Student: The target is a Zn-ribbon-containing, possibly RNA-binding protein from Porphyromonas macacae: MRRAEPQRLGDVLDEWLTNEPELHERLMEAKLLQILPTALGPFEKFIAKKYVRDGILYLRMHSAAARQQLMTIREELRQKLNEQVGVELLRDIDIR

The starting binder is a nanobody: EVQLVESGGGLVQAGGSLRLSCVASGIIVGRVPMAWYRQPPGNERDWVATIAKGTTLYADSVKGRFTVSRDNAKNTLYLQMNSLEPEDTATYYCWDMFNQIWGQGTLVTVSS

Where do they meet?

Tutor: On a largely helical surface of the target, where nonpolar residues such as Pro42, Phe43, Phe46, Ile73 and Leu77 lie alongside Gln69, Glu76 and Lys80. The binder uses all three CDR loops and framework Trp47, numbered sequentially rather than by an antibody scheme. All structures and binding outcomes here are computed predictions, not measurements. Each variant is built on the best design so far, the reference.

Student: Binder Thr56, in CDR2, only grazes target Gln69. Does Thr56→Asn weaken or strengthen the association?

Tutor: It is predicted to weaken it greatly, leaving no reliable pose. So slight a contact hardly explains that; threonine's branched side chain may help shape the loop.

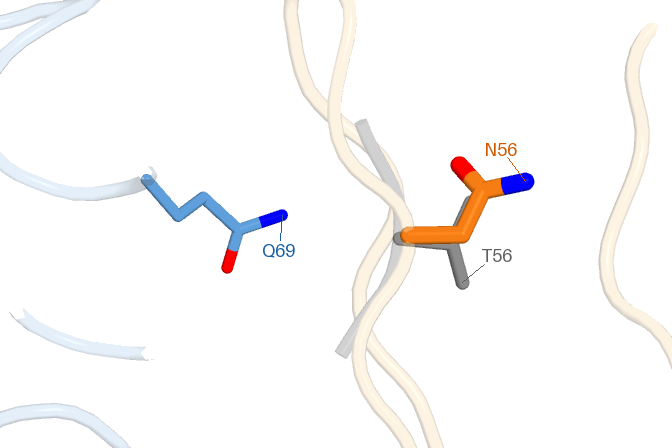
Thr56→Asn overlaid on the reference pose near target Gln69, with the old side chain gray, the new one orange and target residues blue. Here and below, any dashes link polar atoms that lie close in one sampled model; the text counts only contacts that most of the models share.

Student: Binder Phe98, in CDR3, rests against target Ile73, Glu76, Leu77 and Lys80. Which binds more tightly, Phe98→Ile or the reference?

Tutor: The reference does, in the prediction, and the variant's placement is uncertain. Isoleucine stays hydrophobic, but probably covers less of this helical patch than a flat ring.

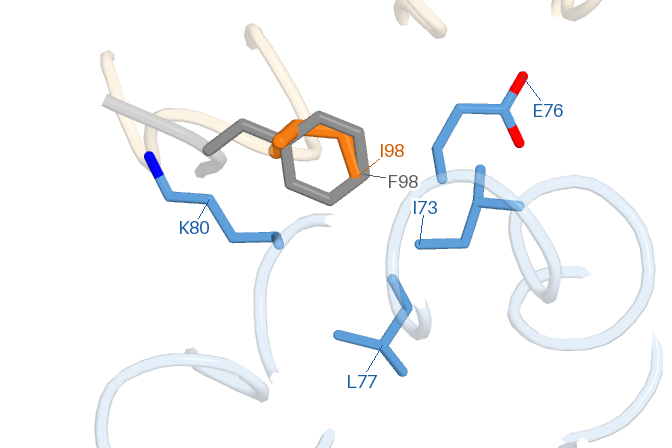
Phe98→Ile beside target Ile73, Glu76, Leu77 and Lys80.

Student: Binder Pro33, in CDR1, touches target Ile73. How does Pro33→Asp affect recognition?

Tutor: Predicted recognition suffers badly, and no dependable pose emerges. Aspartate would put a charge against a nonpolar side chain, near the target's acidic Glu76. Losing proline's rigidity may also matter.

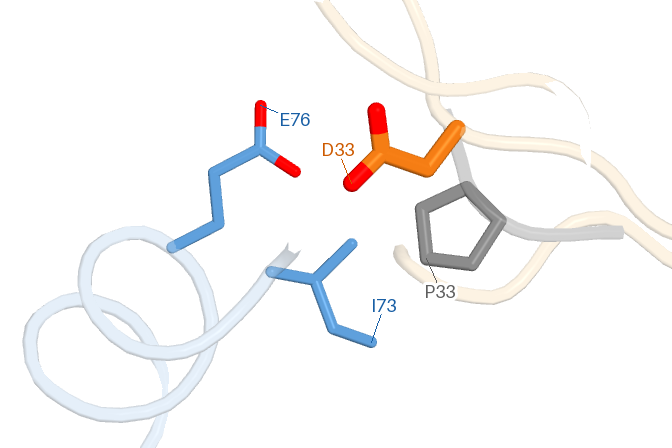
Pro33→Asp with target Ile73 and Glu76.

Student: Binder Trp95, in CDR3, lies against target Gly41 and Pro42. Does Trp95→Met weaken or strengthen the association?

Tutor: It sharply weakens the modelled association, and the new contacts cannot be trusted. Glycine and proline offer a surface that suits a broad ring, which flexible methionine probably cannot imitate.

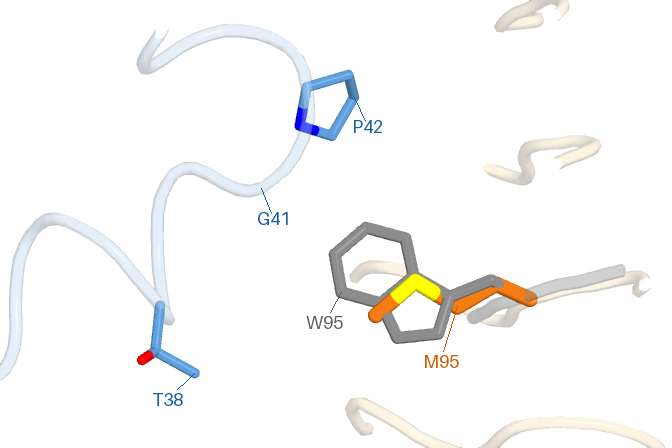
Trp95→Met overlaid on the reference pose, with target Thr38, Gly41 and Pro42.

Student: Trp95→Tyr offers that same target surface a different ring. Which binds more tightly, this variant or the reference?

Tutor: The reference is predicted to, by far. The variant has no clear docking position. Being aromatic is apparently insufficient, so both replacements point toward tryptophan's particular size and shape.

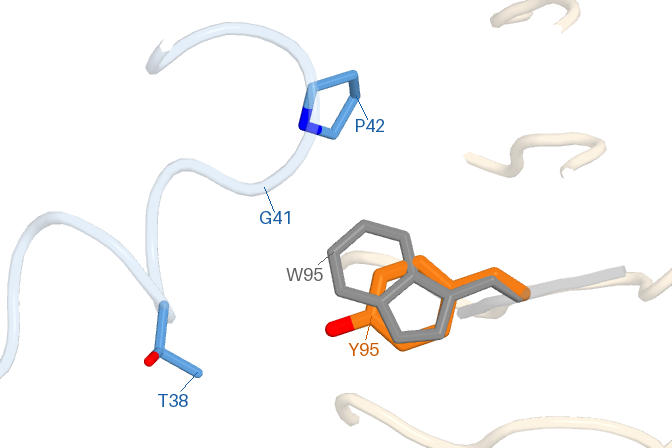
Trp95→Tyr overlaid on the reference pose, with target Thr38, Gly41 and Pro42.

Student: Binder Thr50, in CDR2, contacts target Pro42, Phe43 and Gln69, with a backbone hydrogen bond to Gln69. What does Thr50→Ala do to recognition?

Tutor: Computed recognition suffers greatly, with no convincing pose. Alanine retains the backbone groups, so the likelier cost is the lost side-chain packing against the target's proline and phenylalanine.

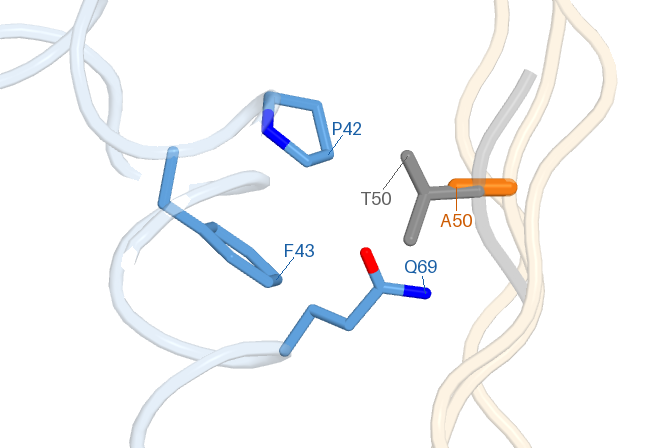
Thr50→Ala overlaid on the reference pose, with target Pro42, Phe43 and Gln69.

Student: Phe98→Tyr adds a hydroxyl to the binder ring that meets target Ile73 and Leu77. Does it weaken or strengthen the association?

Tutor: It is expected to weaken it severely, and the pose is unresolved. One possibility is that the hydroxyl would have to shed its water without finding a hydrogen-bond partner.

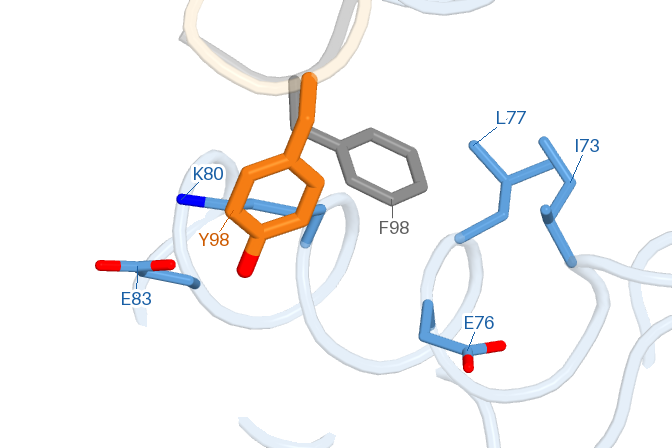
Phe98→Tyr overlaid on the reference pose, with target Ile73, Glu76, Leu77, Lys80 and Glu83.

Student: Thr56→Asp changes the binder threonine that brushes target Gln69. Compared with the reference, which binds more tightly?

Tutor: The reference, by a wide predicted margin. The variant cannot be placed with confidence. Since neutral asparagine also does poorly, the negative charge is unlikely to be the whole cause.

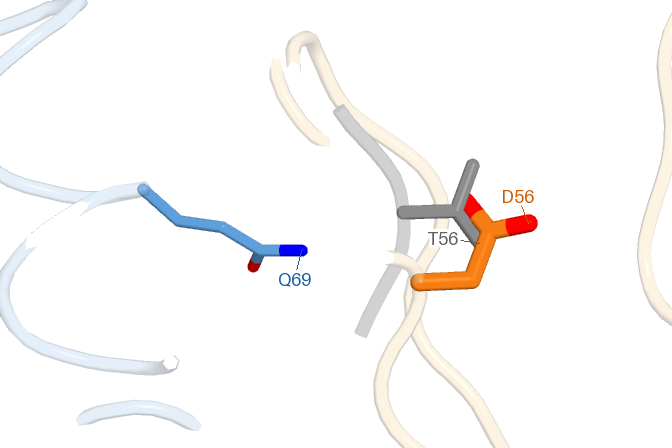
Thr56→Asp near target Gln69.

Student: Can you help me understand Phe98→Leu, where the binder's ring lies along the target helix from Ile73 to Lys80?

Tutor: Predicted recognition suffers, though less than with tyrosine, and the contacts are uncertain. Leucine branches differently from isoleucine yet also loses, suggesting that neither replaces the ring's broad face.

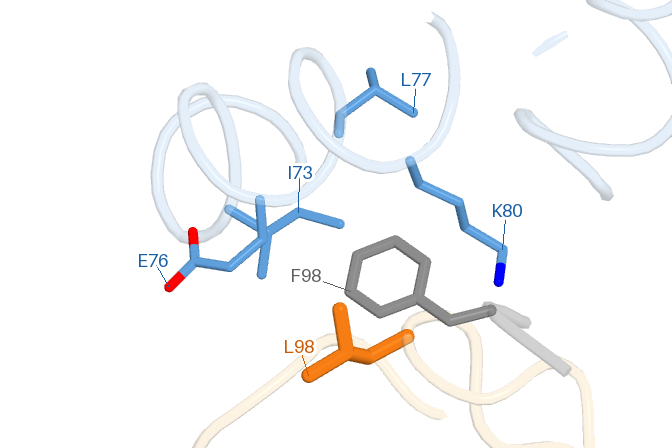
Phe98→Leu beside target Ile73, Glu76, Leu77 and Lys80.

Student: Phe98→Met swaps that ring for an unbranched chain on the same patch. Does the association weaken or strengthen?

Tutor: It weakens greatly in the prediction, without a settled pose. Methionine can bend to fit a surface, but holding it still carries a cost that this patch may not repay.

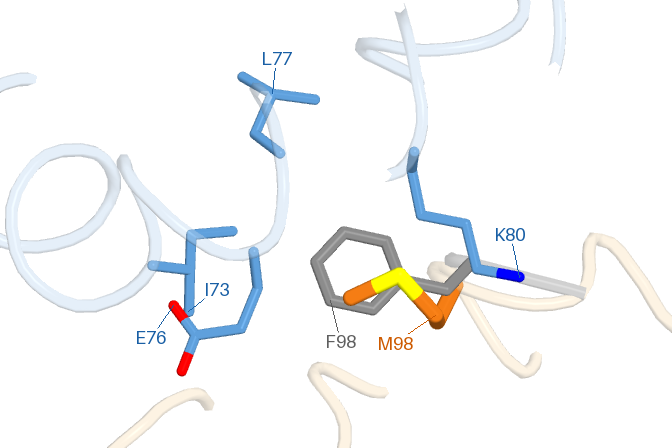
Phe98→Met overlaid on the reference pose, with target Ile73, Glu76, Leu77 and Lys80.

Student: Thr56→His puts a ring at the binder's glancing contact with target Gln69. Does the variant or the reference bind more tightly?

Tutor: The reference is predicted to bind far more tightly, and the variant lacks a trustworthy pose. Asparagine, aspartate and histidine all remove threonine's hydroxyl and its branch next to the backbone. That fits a structural role, although the contacts do not establish one.

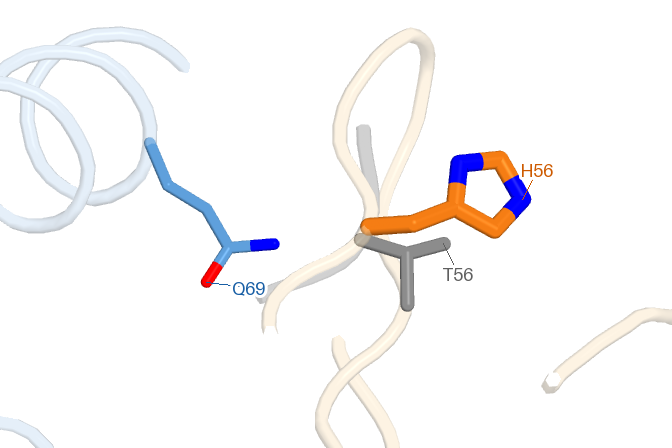
Thr56→His overlaid on the reference pose near target Gln69.

Student: Phe98→Trp enlarges the binder ring facing target Ile73, Glu76, Leu77 and Lys80. What happens to recognition?

Tutor: Predicted recognition improves, and this variant becomes the reference. Trp98 meets the same target residues as phenylalanine. Its larger ring system probably covers them more fully, including the nonpolar stems of Glu76 and Lys80. Even charged residues offer hydrocarbon surface along their length.

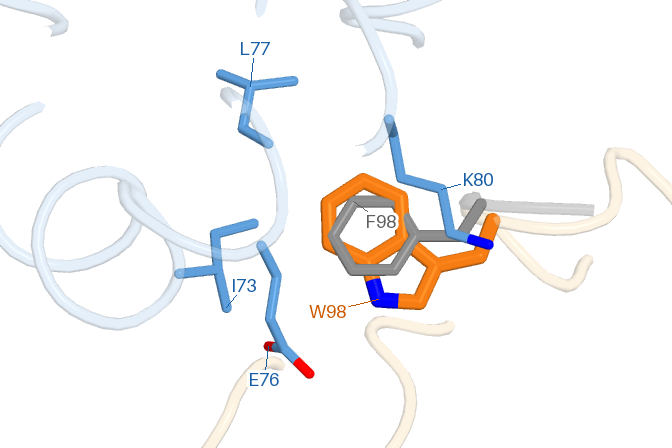
Phe98→Trp beside target Ile73, Glu76, Leu77 and Lys80.

Student: In this reference, binder Leu57 in CDR2 sits against target Ala65 and Ala66. Does Leu57→Pro weaken or strengthen the association?

Tutor: It greatly weakens the computed association, and no reliable arrangement appears. Proline probably cannot reach those small alanines as leucine does. It also restricts the backbone and removes an amide hydrogen, which could distort CDR2.

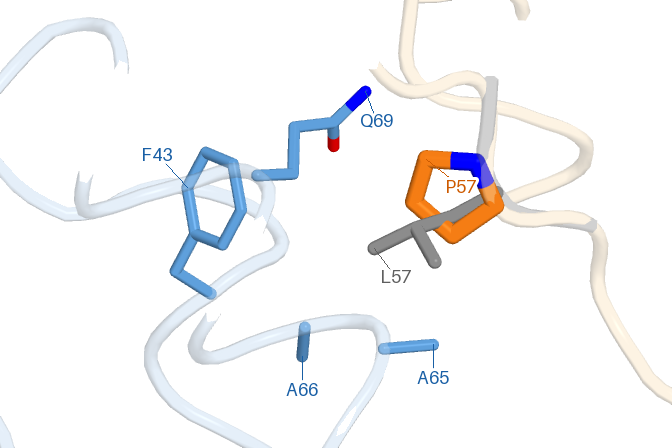
Leu57→Pro overlaid on the reference pose, with target Phe43, Ala65, Ala66 and Gln69.

Student: Binder Lys53, in CDR2, touches target Thr72 and Ile73 and forms a salt bridge with Glu76. Which binds more tightly, Lys53→Gln or the reference?

Tutor: The variant is predicted to, so Gln53 joins Trp98 in a new reference. Glutamine keeps the Thr72 contact but loses both Ile73 and the salt bridge, so the contacts do not explain the gain. Perhaps the bridge contributes little, since pairing charges means giving up some of their favorable interactions with water.

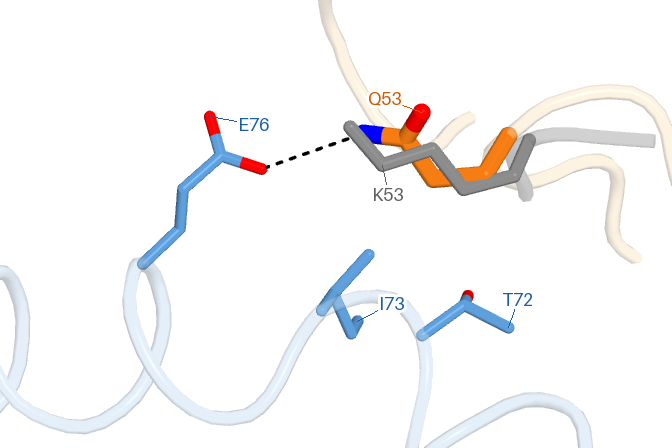
Lys53→Gln with target Thr72, Ile73 and Glu76.

Student: Binder Trp98 covers target Ile73, Glu76, Leu77 and Lys80. How does Trp98→His affect recognition?

Tutor: Modelled recognition suffers heavily, and the placement is doubtful. Histidine's ring is smaller and more polar, probably a poor match for the target's isoleucine and leucine.

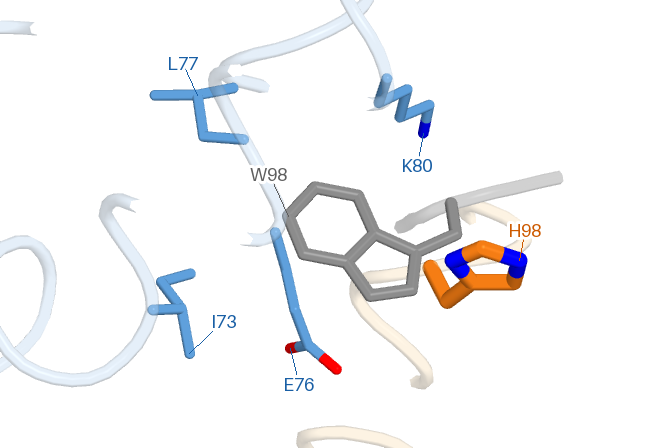
Trp98→His beside target Ile73, Glu76, Leu77 and Lys80.

Student: And Trp98→Pro, replacing the binder's ring on that same patch: does it weaken or strengthen the association?

Tutor: It is predicted to weaken it greatly. The binder shifts on the target, and Pro98 touches Ile73 and Glu76 but no longer Leu77 or Lys80. Proline is likely too short to span the patch, and may also reshape CDR3.

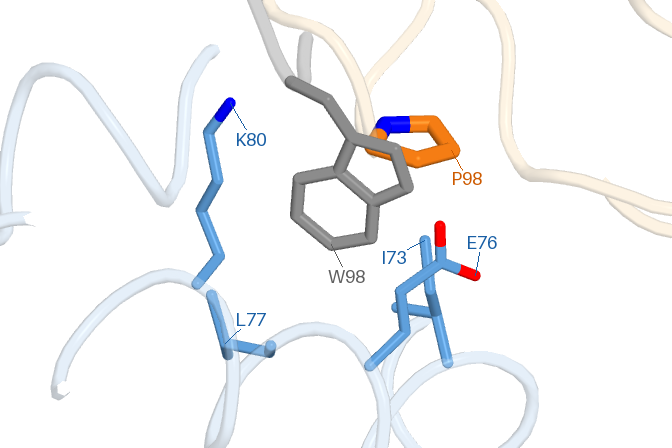
Trp98→Pro beside target Ile73, Glu76, Leu77 and Lys80.

Student: Which design comes out best overall?

Tutor: Lys53→Gln/Phe98→Trp, which is predicted to bind far better than the starting nanobody, although confidence in its interface is only moderate. Its sequence is: EVQLVESGGGLVQAGGSLRLSCVASGIIVGRVPMAWYRQPPGNERDWVATIAQGTTLYADSVKGRFTVSRDNAKNTLYLQMNSLEPEDTATYYCWDMWNQIWGQGTLVTVSS

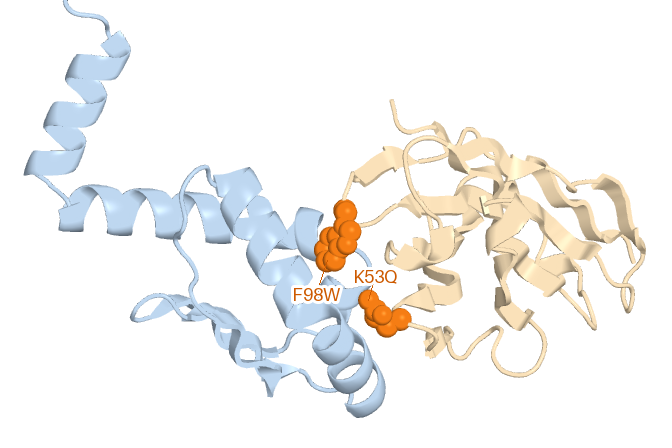
The whole complex, with the target pale blue, the binder pale orange and the side chains from Lys53→Gln/Phe98→Trp as orange spheres.

Student: So what does this target want from a binder?

Tutor: The predictions favor broad rings in CDR3: binder Trp98 across target Ile73, Glu76, Leu77 and Lys80, and Trp95 over target Gly41 and Pro42. They also favor keeping the binder's compact Pro33 on target Ile73, Thr50 against target Pro42 and Phe43, and nonpolar Leu57 on target Phe46, Ala65 and Ala66. At binder position 53, neutral glutamine is preferred to lysine, and position 56 favors threonine despite hardly meeting the target.

Other contacts in the best design are untested by mutation. Binder Trp47 meets target Pro42 and Phe46, binder Met97 lies among target Leu40, Phe43 and Ile73, binder Gln100 touches target Thr38, and binder Thr55 hydrogen-bonds to target Gln69.

The predictions argue against smaller side chains at binder positions 95 and 98, even aromatic ones, and against aspartate at 33, alanine at 50, proline at 57, and asparagine, aspartate or histidine at 56.